User: How can a small helical binder cover a surface where greasy side chains lie among charges of both signs? The target is an archaeal gamma-carboxymuconolactone decarboxylase subunit-like protein, and the binder has 64 residues.

Target: MENEEKLRQRADEILNAIESMRGKVPVVNRVLSERPDLFVPNAELSMKLFEGEGSLDKKTRELVALAAAAALGGQYCMKEHIRNAAALGATKDEILEALEIAGYMCMTRSQSYAFRVFADAYGMDVE

Starting binder: SDNDDVLRTARFVLMMIASHFLNRLQDIAENSSGEDAARQTAQATQDFRRQVQDVMDRARARLQ

A model of the two together, with the target as the first chain:
Amino acid sequence: MENEEKLRQRADEILNAIESMRGKVPVVNRVLSERPDLFVPNAELSMKLFEGEGSLDKKTRELVALAAAAALGGQYCMKEHIRNAAALGATKDEILEALEIAGYMCMTRSQSYAFRVFADAYGMDVE
Amino acid sequence: SDNDDVLRTARFVLMMIASHFLNRLQDIAENSSGEDAARQTAQATQDFRRQVQDVMDRARARLQ
């Protein structure tokens, strides 16, 4: 009860900050915040990954996130990470290369799956 | 305690706001100059001050 109230207050403060900085609260944050016990640790993890200490510099982290979002097909996430990467000095060419790499991984993943099925269908000896 | 939780939350949210502000300043420095950079910096600073004040006001309202 008291712990739930404290988590709700903390979640609300984080949501207020997100709205003040971005002008809106993204849908994932809005929905997850119905469970403050899940939302608060998630927001803290996001801050550590993108703003905390780490081996990857901030620009590289945003390009990694962009490639992952592109491979998963998340258009909203792609728009956000392109903007963030550009603000951190990523060039148009660097952003395009990250997108092309993501697309290439999707293609080879599909081929690996589909070509194994093809090989089975035609009795090809493959591993 | 209740006060410790209020202050811990304020600290975390202020860190978010500060990081956002510093990123805006870096973007301005890299992508603008002259009067345009000065205008954008003034706006970013004004936004930052408002965001910090809002957090502090809500924290004060909850402190005992």
């Amino acid at each position: 009860m008291e712990n739930e109230e404290k988590l709700r207050q903390r979640a609300d403060e984080i949501l207020n900050a997100i709205e003040s900085m971005r002008g809106k609260v993204p849908v994932v944050n809005r929905v997850l915040s119905e469970r403050p016990d899940l939302f608060v640790p998630n927001a803290e993890l996001s801050m550590k990954l993108f703003e905390g200490e780490g081996s990857l510099d901030k620009k590289t982290r945003e390009l990694v996130a962009l490639a992952a979002a592109a491979a998963l097909g998340g258009q909203y996430c792609m728009k956000e990470h392109i903007r963030n990467a550009a603000a951190l000095g990523a060039t148009k060419d660097e952003i395009l290369e990250a997108l092309e790499i993501a697309g290439y991984m999707c293609m080879t993943r599909s081929q690996s799956y589909a070509f194994r099925v093809f090989a089975d269908a035609y009795g090809m000896d493959v591993e | 305690s209740d006060n410790d939780d209020v202050l811990r939350t304020a600290r975390f949210v202020l860190m978010m706001i500060a990081s956002h502000f510093l990123n805006r300043l870096q973007d301005i420095a890299e992508n603008s100059s002259g009067e345009d950079a000065a205008r954008q910096t003034a706006q970013a600073t004004q936004d930052f001050r408002r965001q910090v004040q809002d957090v502090m006001d809500r924290a004060r309202a909850r402190l005992q």

Expert: The site is helical, with isoleucine, methionine and alanine close to lysine, arginine and glutamate. Covering nonpolar groups is generally favorable, while burying a charge without a partner is costly. All structures and outcomes here are computed predictions, so real binding may differ.

User: What does D27I do in the first round?

Expert: Binder Asp27, on helix 1, rests against target Ala87. Predicted affinity is about the same with the mutation, so the starting design remains the baseline. Isoleucine meets the same alanine, and making this contact greasier seems to add little.

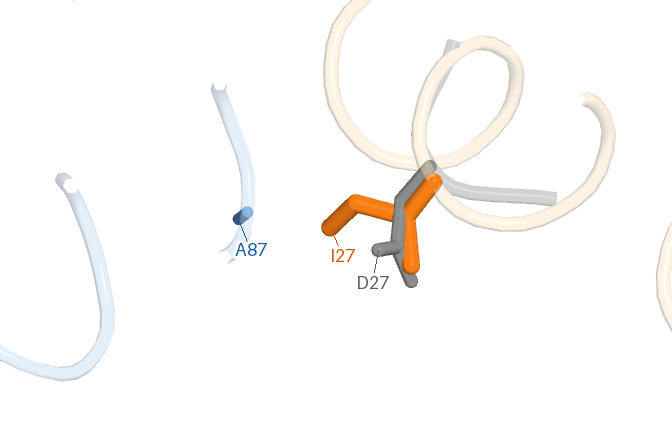
D27I beside target Ala87, with the old side chain gray, the new one orange and target residues blue. Each close-up shows one of several predicted models, with close polar atoms joined by dashes; a bond that most other predictions lack is treated as absent in the text.

User: What about H20N?

Expert: Binder His20, on helix 1, lies against target Met21. The variant comes out about level in the prediction and is not kept. Asparagine still reaches Met21, suggesting that this contact does not require a ring.

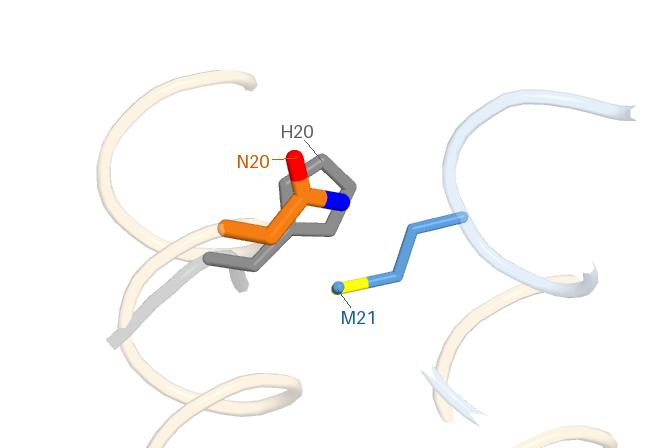
H20N beside target Met21.

User: And I17Y?

Expert: Binder Ile17, on helix 1, only grazes target Met21. The variant is a better predicted binder and becomes the baseline. Tyrosine lies across target Ala17, Ser20 and Met21, probably covering surface that isoleucine cannot reach. Binder Met16 also gains contact with target Ala17, though binder Val13 loses target Ile14.

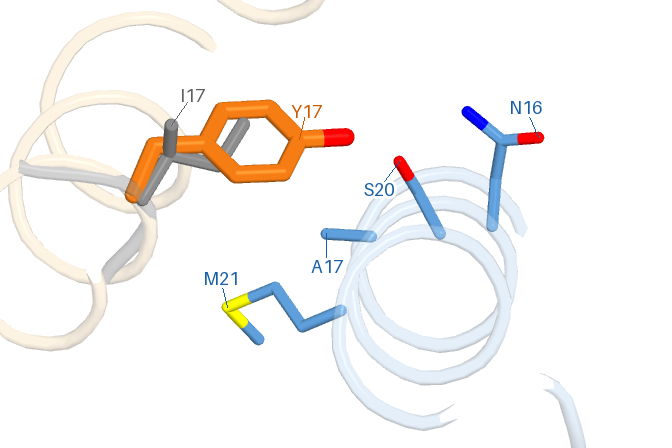
I17Y with target Asn16, Ala17, Ser20 and Met21.

User: How does D5G fare?

Expert: Binder Asp5, early in helix 1, sits against target Lys6 and forms a salt bridge with it. With glycine, predicted affinity is far lower, and Asp5 stays. The model cannot place this variant reliably. Losing the charge pair and loosening the helix are both plausible causes.

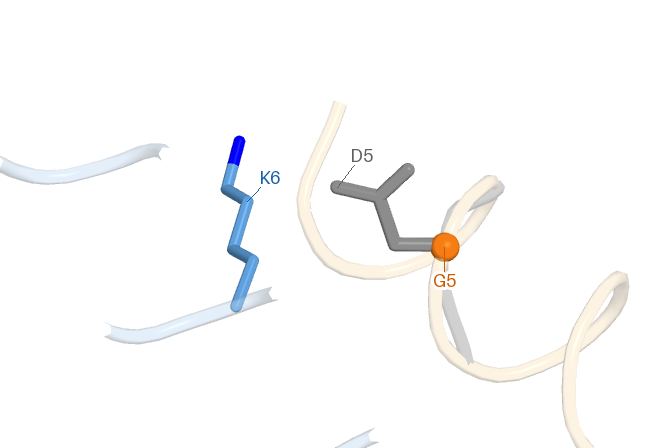
D5G laid onto the baseline's pose, beside target Lys6.

User: What happens with D54V?

Expert: Binder Asp54, on helix 2, just brushes target Asn16. The mutation comes out behind in the prediction and is dropped. Valine makes no lasting contact with the target, and a polar group may suit the neighboring amide better.

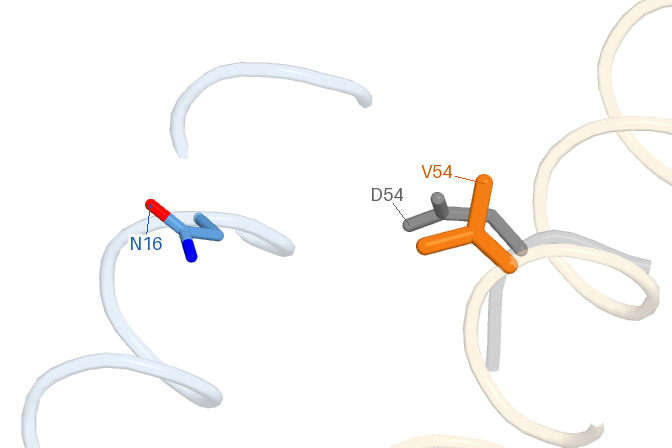
D54V near target Asn16.

User: And T9Q?

Expert: Binder Thr9, on helix 1, hydrogen-bonds to target Arg10 and nestles against both it and Glu13. The variant is less likely to bind, by the model, so threonine stays. No dependable binding arrangement emerges. Glutamine can also hydrogen-bond, but may be too long for this spot.

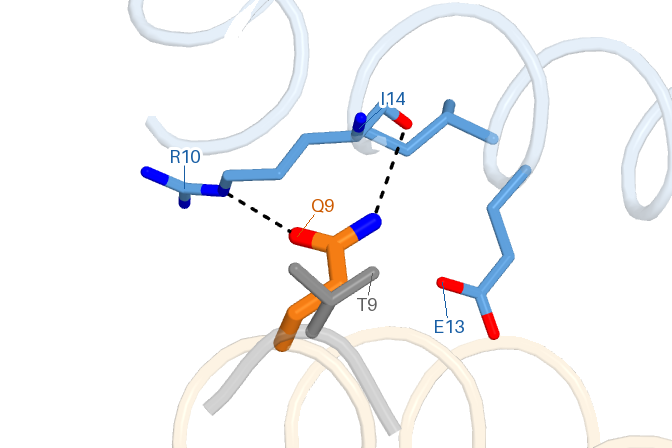
T9Q with target Arg10, Glu13 and Ile14.

User: What does R58M do?

Expert: Binder Arg58, on helix 2, forms a salt bridge with target Glu13. Methionine gives a poorer predicted binder, and the baseline holds. The variant's position on the target is uncertain. Methionine keeps much of the length but none of the charge, which points to the salt bridge as the likely loss.

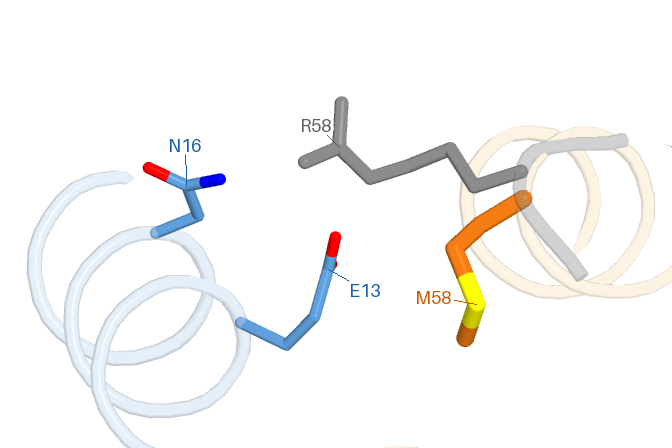
R58M with target Glu13 and Asn16.

User: How about Q26R?

Expert: Binder Gln26, on helix 1, leans on target Leu88. Predicted affinity is higher with arginine, which joins the baseline. It keeps the Leu88 contact, and binder Ser19 gains a hydrogen bond to target Glu51. Arginine also sits near the like charge of target Lys58, so its own contacts do not readily explain the gain.

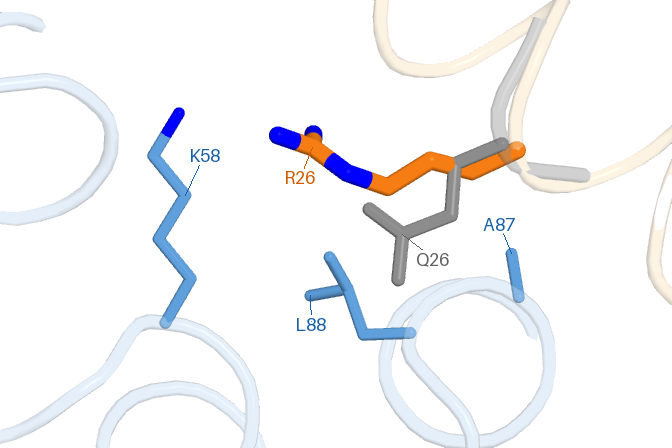
Q26R with target Lys58, Ala87 and Leu88.

User: What comes of V13M?

Expert: Binder Val13, on helix 1, presses against target Glu13. This round comes out far behind in the prediction, and valine stays. The model finds no convincing placement for the variant. The helices may approach too closely here to accommodate a longer side chain.

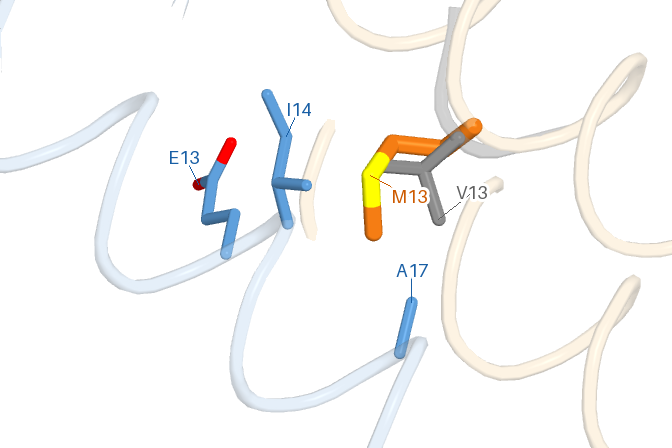
V13M with target Glu13, Ile14 and Ala17.

User: And D54L?

Expert: In the current baseline, binder Asp54 hydrogen-bonds to target Asn16. Leucine makes a much poorer predicted binder and is not kept. Like valine, it has no stable target contact. Neither side chain can hydrogen-bond, which may account for both results.

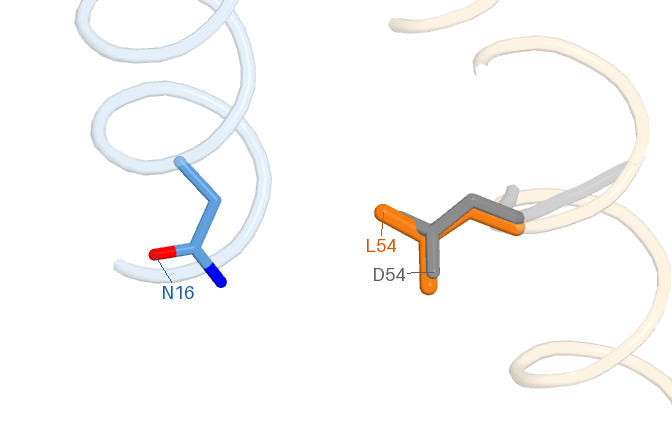
D54L near target Asn16.

User: What about E30G+Q51M together?

Expert: Binder Glu30, on helix 1, skims target Ala87, while binder Gln51, on helix 2, hydrogen-bonds to target Ser20. Predicted affinity is essentially unchanged, and so the baseline stands. Glycine makes no lasting contact, and methionine lies against target Ser20 and Met21. Binder Val13 gains target Ala17, but binder Asp54 loses its hydrogen bond. Gains and losses may cancel, though the two mutations cannot be judged separately.

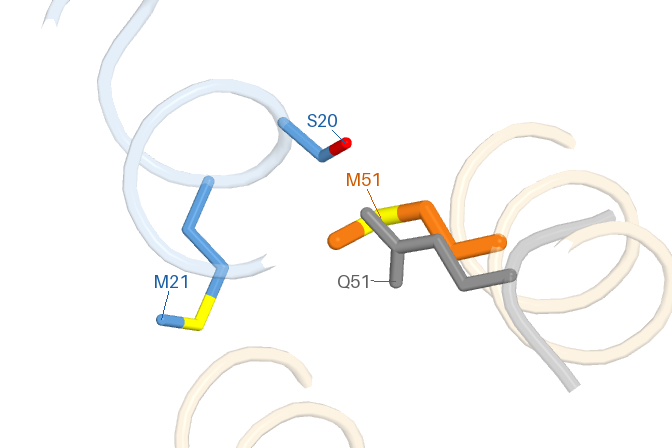
Q51M with target Ser20 and Met21.

User: How does R26M fare?

Expert: Binder Arg26 touches target Leu88 and lies close to target Lys58. By the model, the variant is less likely to bind, so arginine remains. Methionine contacts target Ala87 and Leu88 and removes the pairing of like charges. That looks favorable, so the contacts leave this result unexplained.

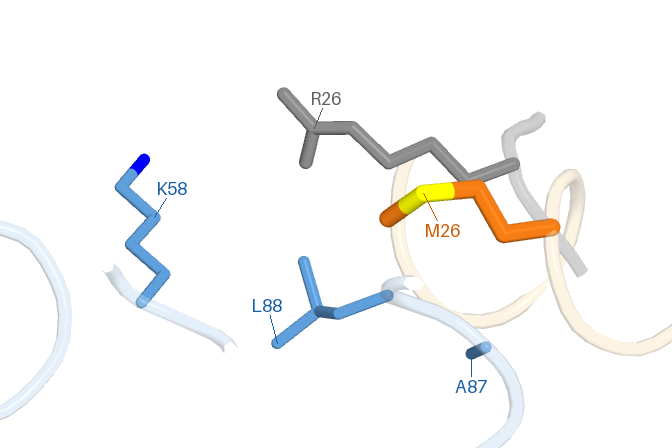
R26M with target Lys58, Ala87 and Leu88.

User: What does L22R+E30A do?

Expert: On helix 1, binder Leu22 has no consistent target contact, and binder Glu30 only grazes target Ala87. The pair comes out ahead in the prediction, and both are carried forward. Arg22 forms a salt bridge with target Glu51, although it is also near target Lys58. Ala30 still just brushes Ala87, which binder Arg26 now contacts too. The new charge pair could help, as could alanine's preference for helices, but neither mutation is tested alone.

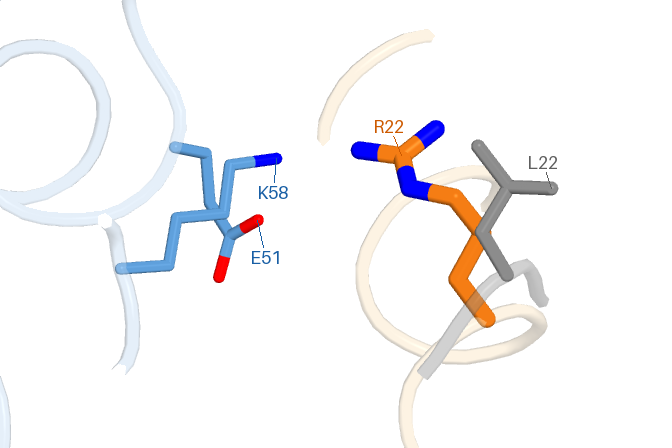
L22R with target Glu51 and Lys58.

User: And R26Y?

Expert: Binder Arg26 now rests on target Ala87 and Leu88, still near Lys58. Predicted affinity is much lower with tyrosine, which is dropped. The ring contacts target Ala86 and Ala87 and leaves Leu88. Contacts shift elsewhere too: binder Asn23 gains a hydrogen bond to target Asn84, while binder Asp5 and Ser19 lose their packing against target Lys6 and Glu51, respectively. The bulky ring may nudge the whole helix into a less favorable position.

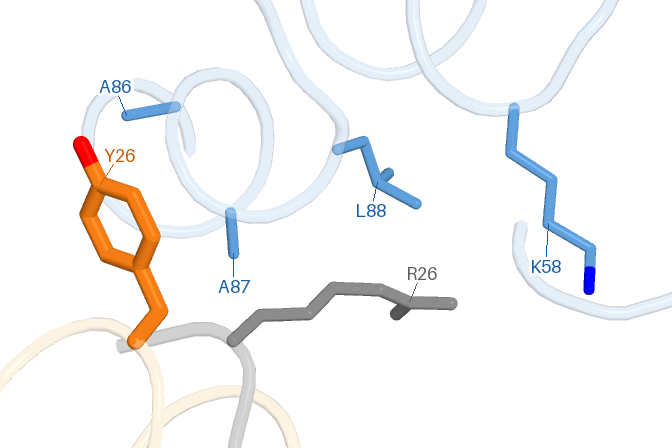
R26Y with target Lys58, Ala86, Ala87 and Leu88.

User: What happens with F12K?

Expert: Binder Phe12, on helix 1, sits among target Ile14, Ala43, Glu44 and Met47. The variant is far less likely to bind, by the model, and phenylalanine stays. No reliable complex is predicted. Despite the nearby glutamate, lysine probably puts a charge where a broad nonpolar face fits.

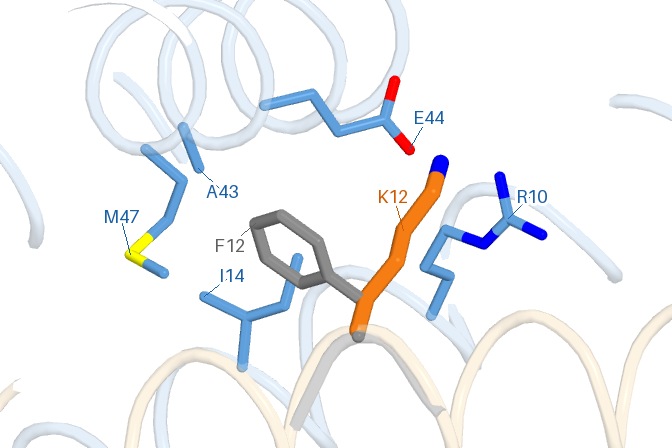
F12K laid onto the baseline's pose, with target Arg10, Ile14, Ala43, Glu44 and Met47.

User: How about N31F?

Expert: Binder Asn31, late in helix 1, makes no sustained contact with the target. Phenylalanine gives a better predicted binder and enters the baseline. Its ring lies against target Arg83 and Ala86, likely extending the covered surface. Binder Ala30 also settles onto target Ala87, and binder Asn23 replaces Ser19 as the hydrogen-bond partner of target Glu51.

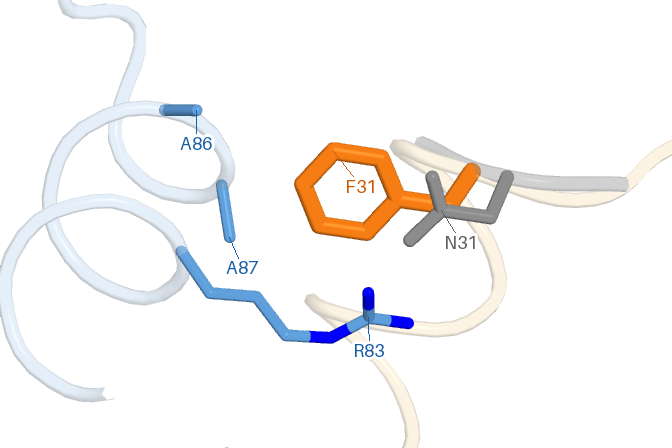
N31F with target Arg83, Ala86 and Ala87.

User: What comes of H20R+A30G?

Expert: Binder His20 contacts target Met21, and binder Ala30 contacts target Ala87. Together the mutations come out far behind in the prediction, and neither is kept. The model gives no trustworthy placement. Arginine might be repelled by target Arg83, and glycine might weaken the helix, but this round cannot separate their effects.

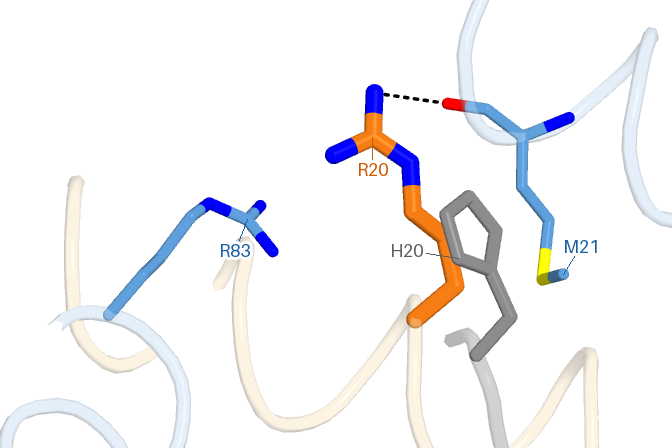
H20R with target Met21 and Arg83.

User: And F12N?

Expert: Binder Phe12 lies against target Ile14, Glu44 and Met47 in this baseline. With asparagine, predicted affinity is far lower, so the baseline holds. As with lysine, the model cannot settle on a bound arrangement. Both a charged and a neutral polar replacement fare badly, suggesting that the large hydrophobic ring is what matters.

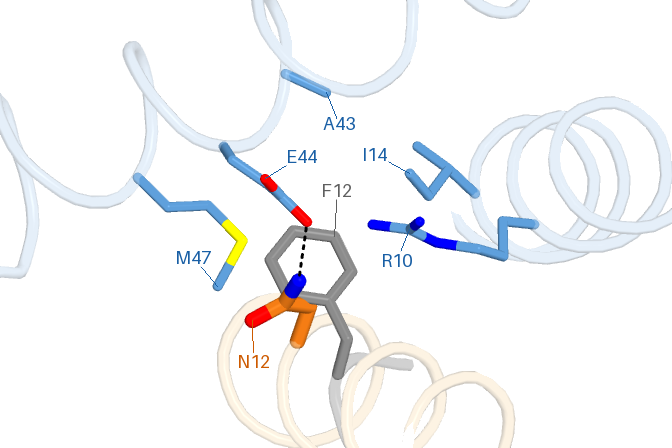
F12N with target Arg10, Ile14, Ala43, Glu44 and Met47.

User: Which design is best overall?

Expert: It carries I17Y+L22R+Q26R+E30A+N31F and is a far better predicted binder than the start, with a confidently modelled interface.

Final binder: SDNDDVLRTARFVLMMYASHFRNRLRDIAAFSSGEDAARQTAQATQDFRRQVQDVMDRARARLQ

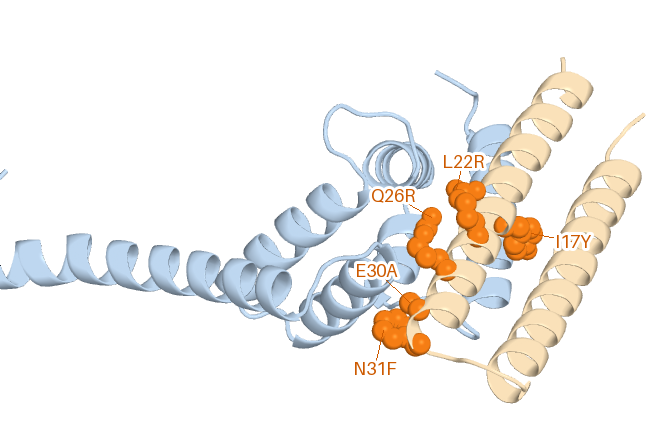
The whole final complex, with the target pale blue, the binder pale orange and side chains that differ from the start as orange spheres.

User: So what does this target want from a binder?

Expert: The predictions favor a largely nonpolar center on binder helix 1. Phe12 and Met16 cover target Ile14 and Met47, while Tyr17 spans target Ala17, Ser20 and Met21. Beside them, binder positions 9 and 13 seem to need compact side chains such as threonine and valine. Farther along, an aromatic ring at binder position 31 reaches target Arg83 and Ala86. At binder position 26, arginine is preferred to glutamine, methionine and tyrosine, for reasons that remain unclear.

Around that center, the predictions favor matched polar partners: binder Asp5 with target Lys6, binder Arg58 with target Glu13, and binder Asp54 with target Asn16. Binder Arg22 and Ala30 are supported only as a pair, and the Arg22 salt bridge is absent from the final model.

The changes to avoid, by the model, are polar replacements for binder Phe12, longer side chains at positions 9 and 13, tyrosine at 26, the H20R+A30G combination, and stripping the polar groups from positions 5, 54 and 58.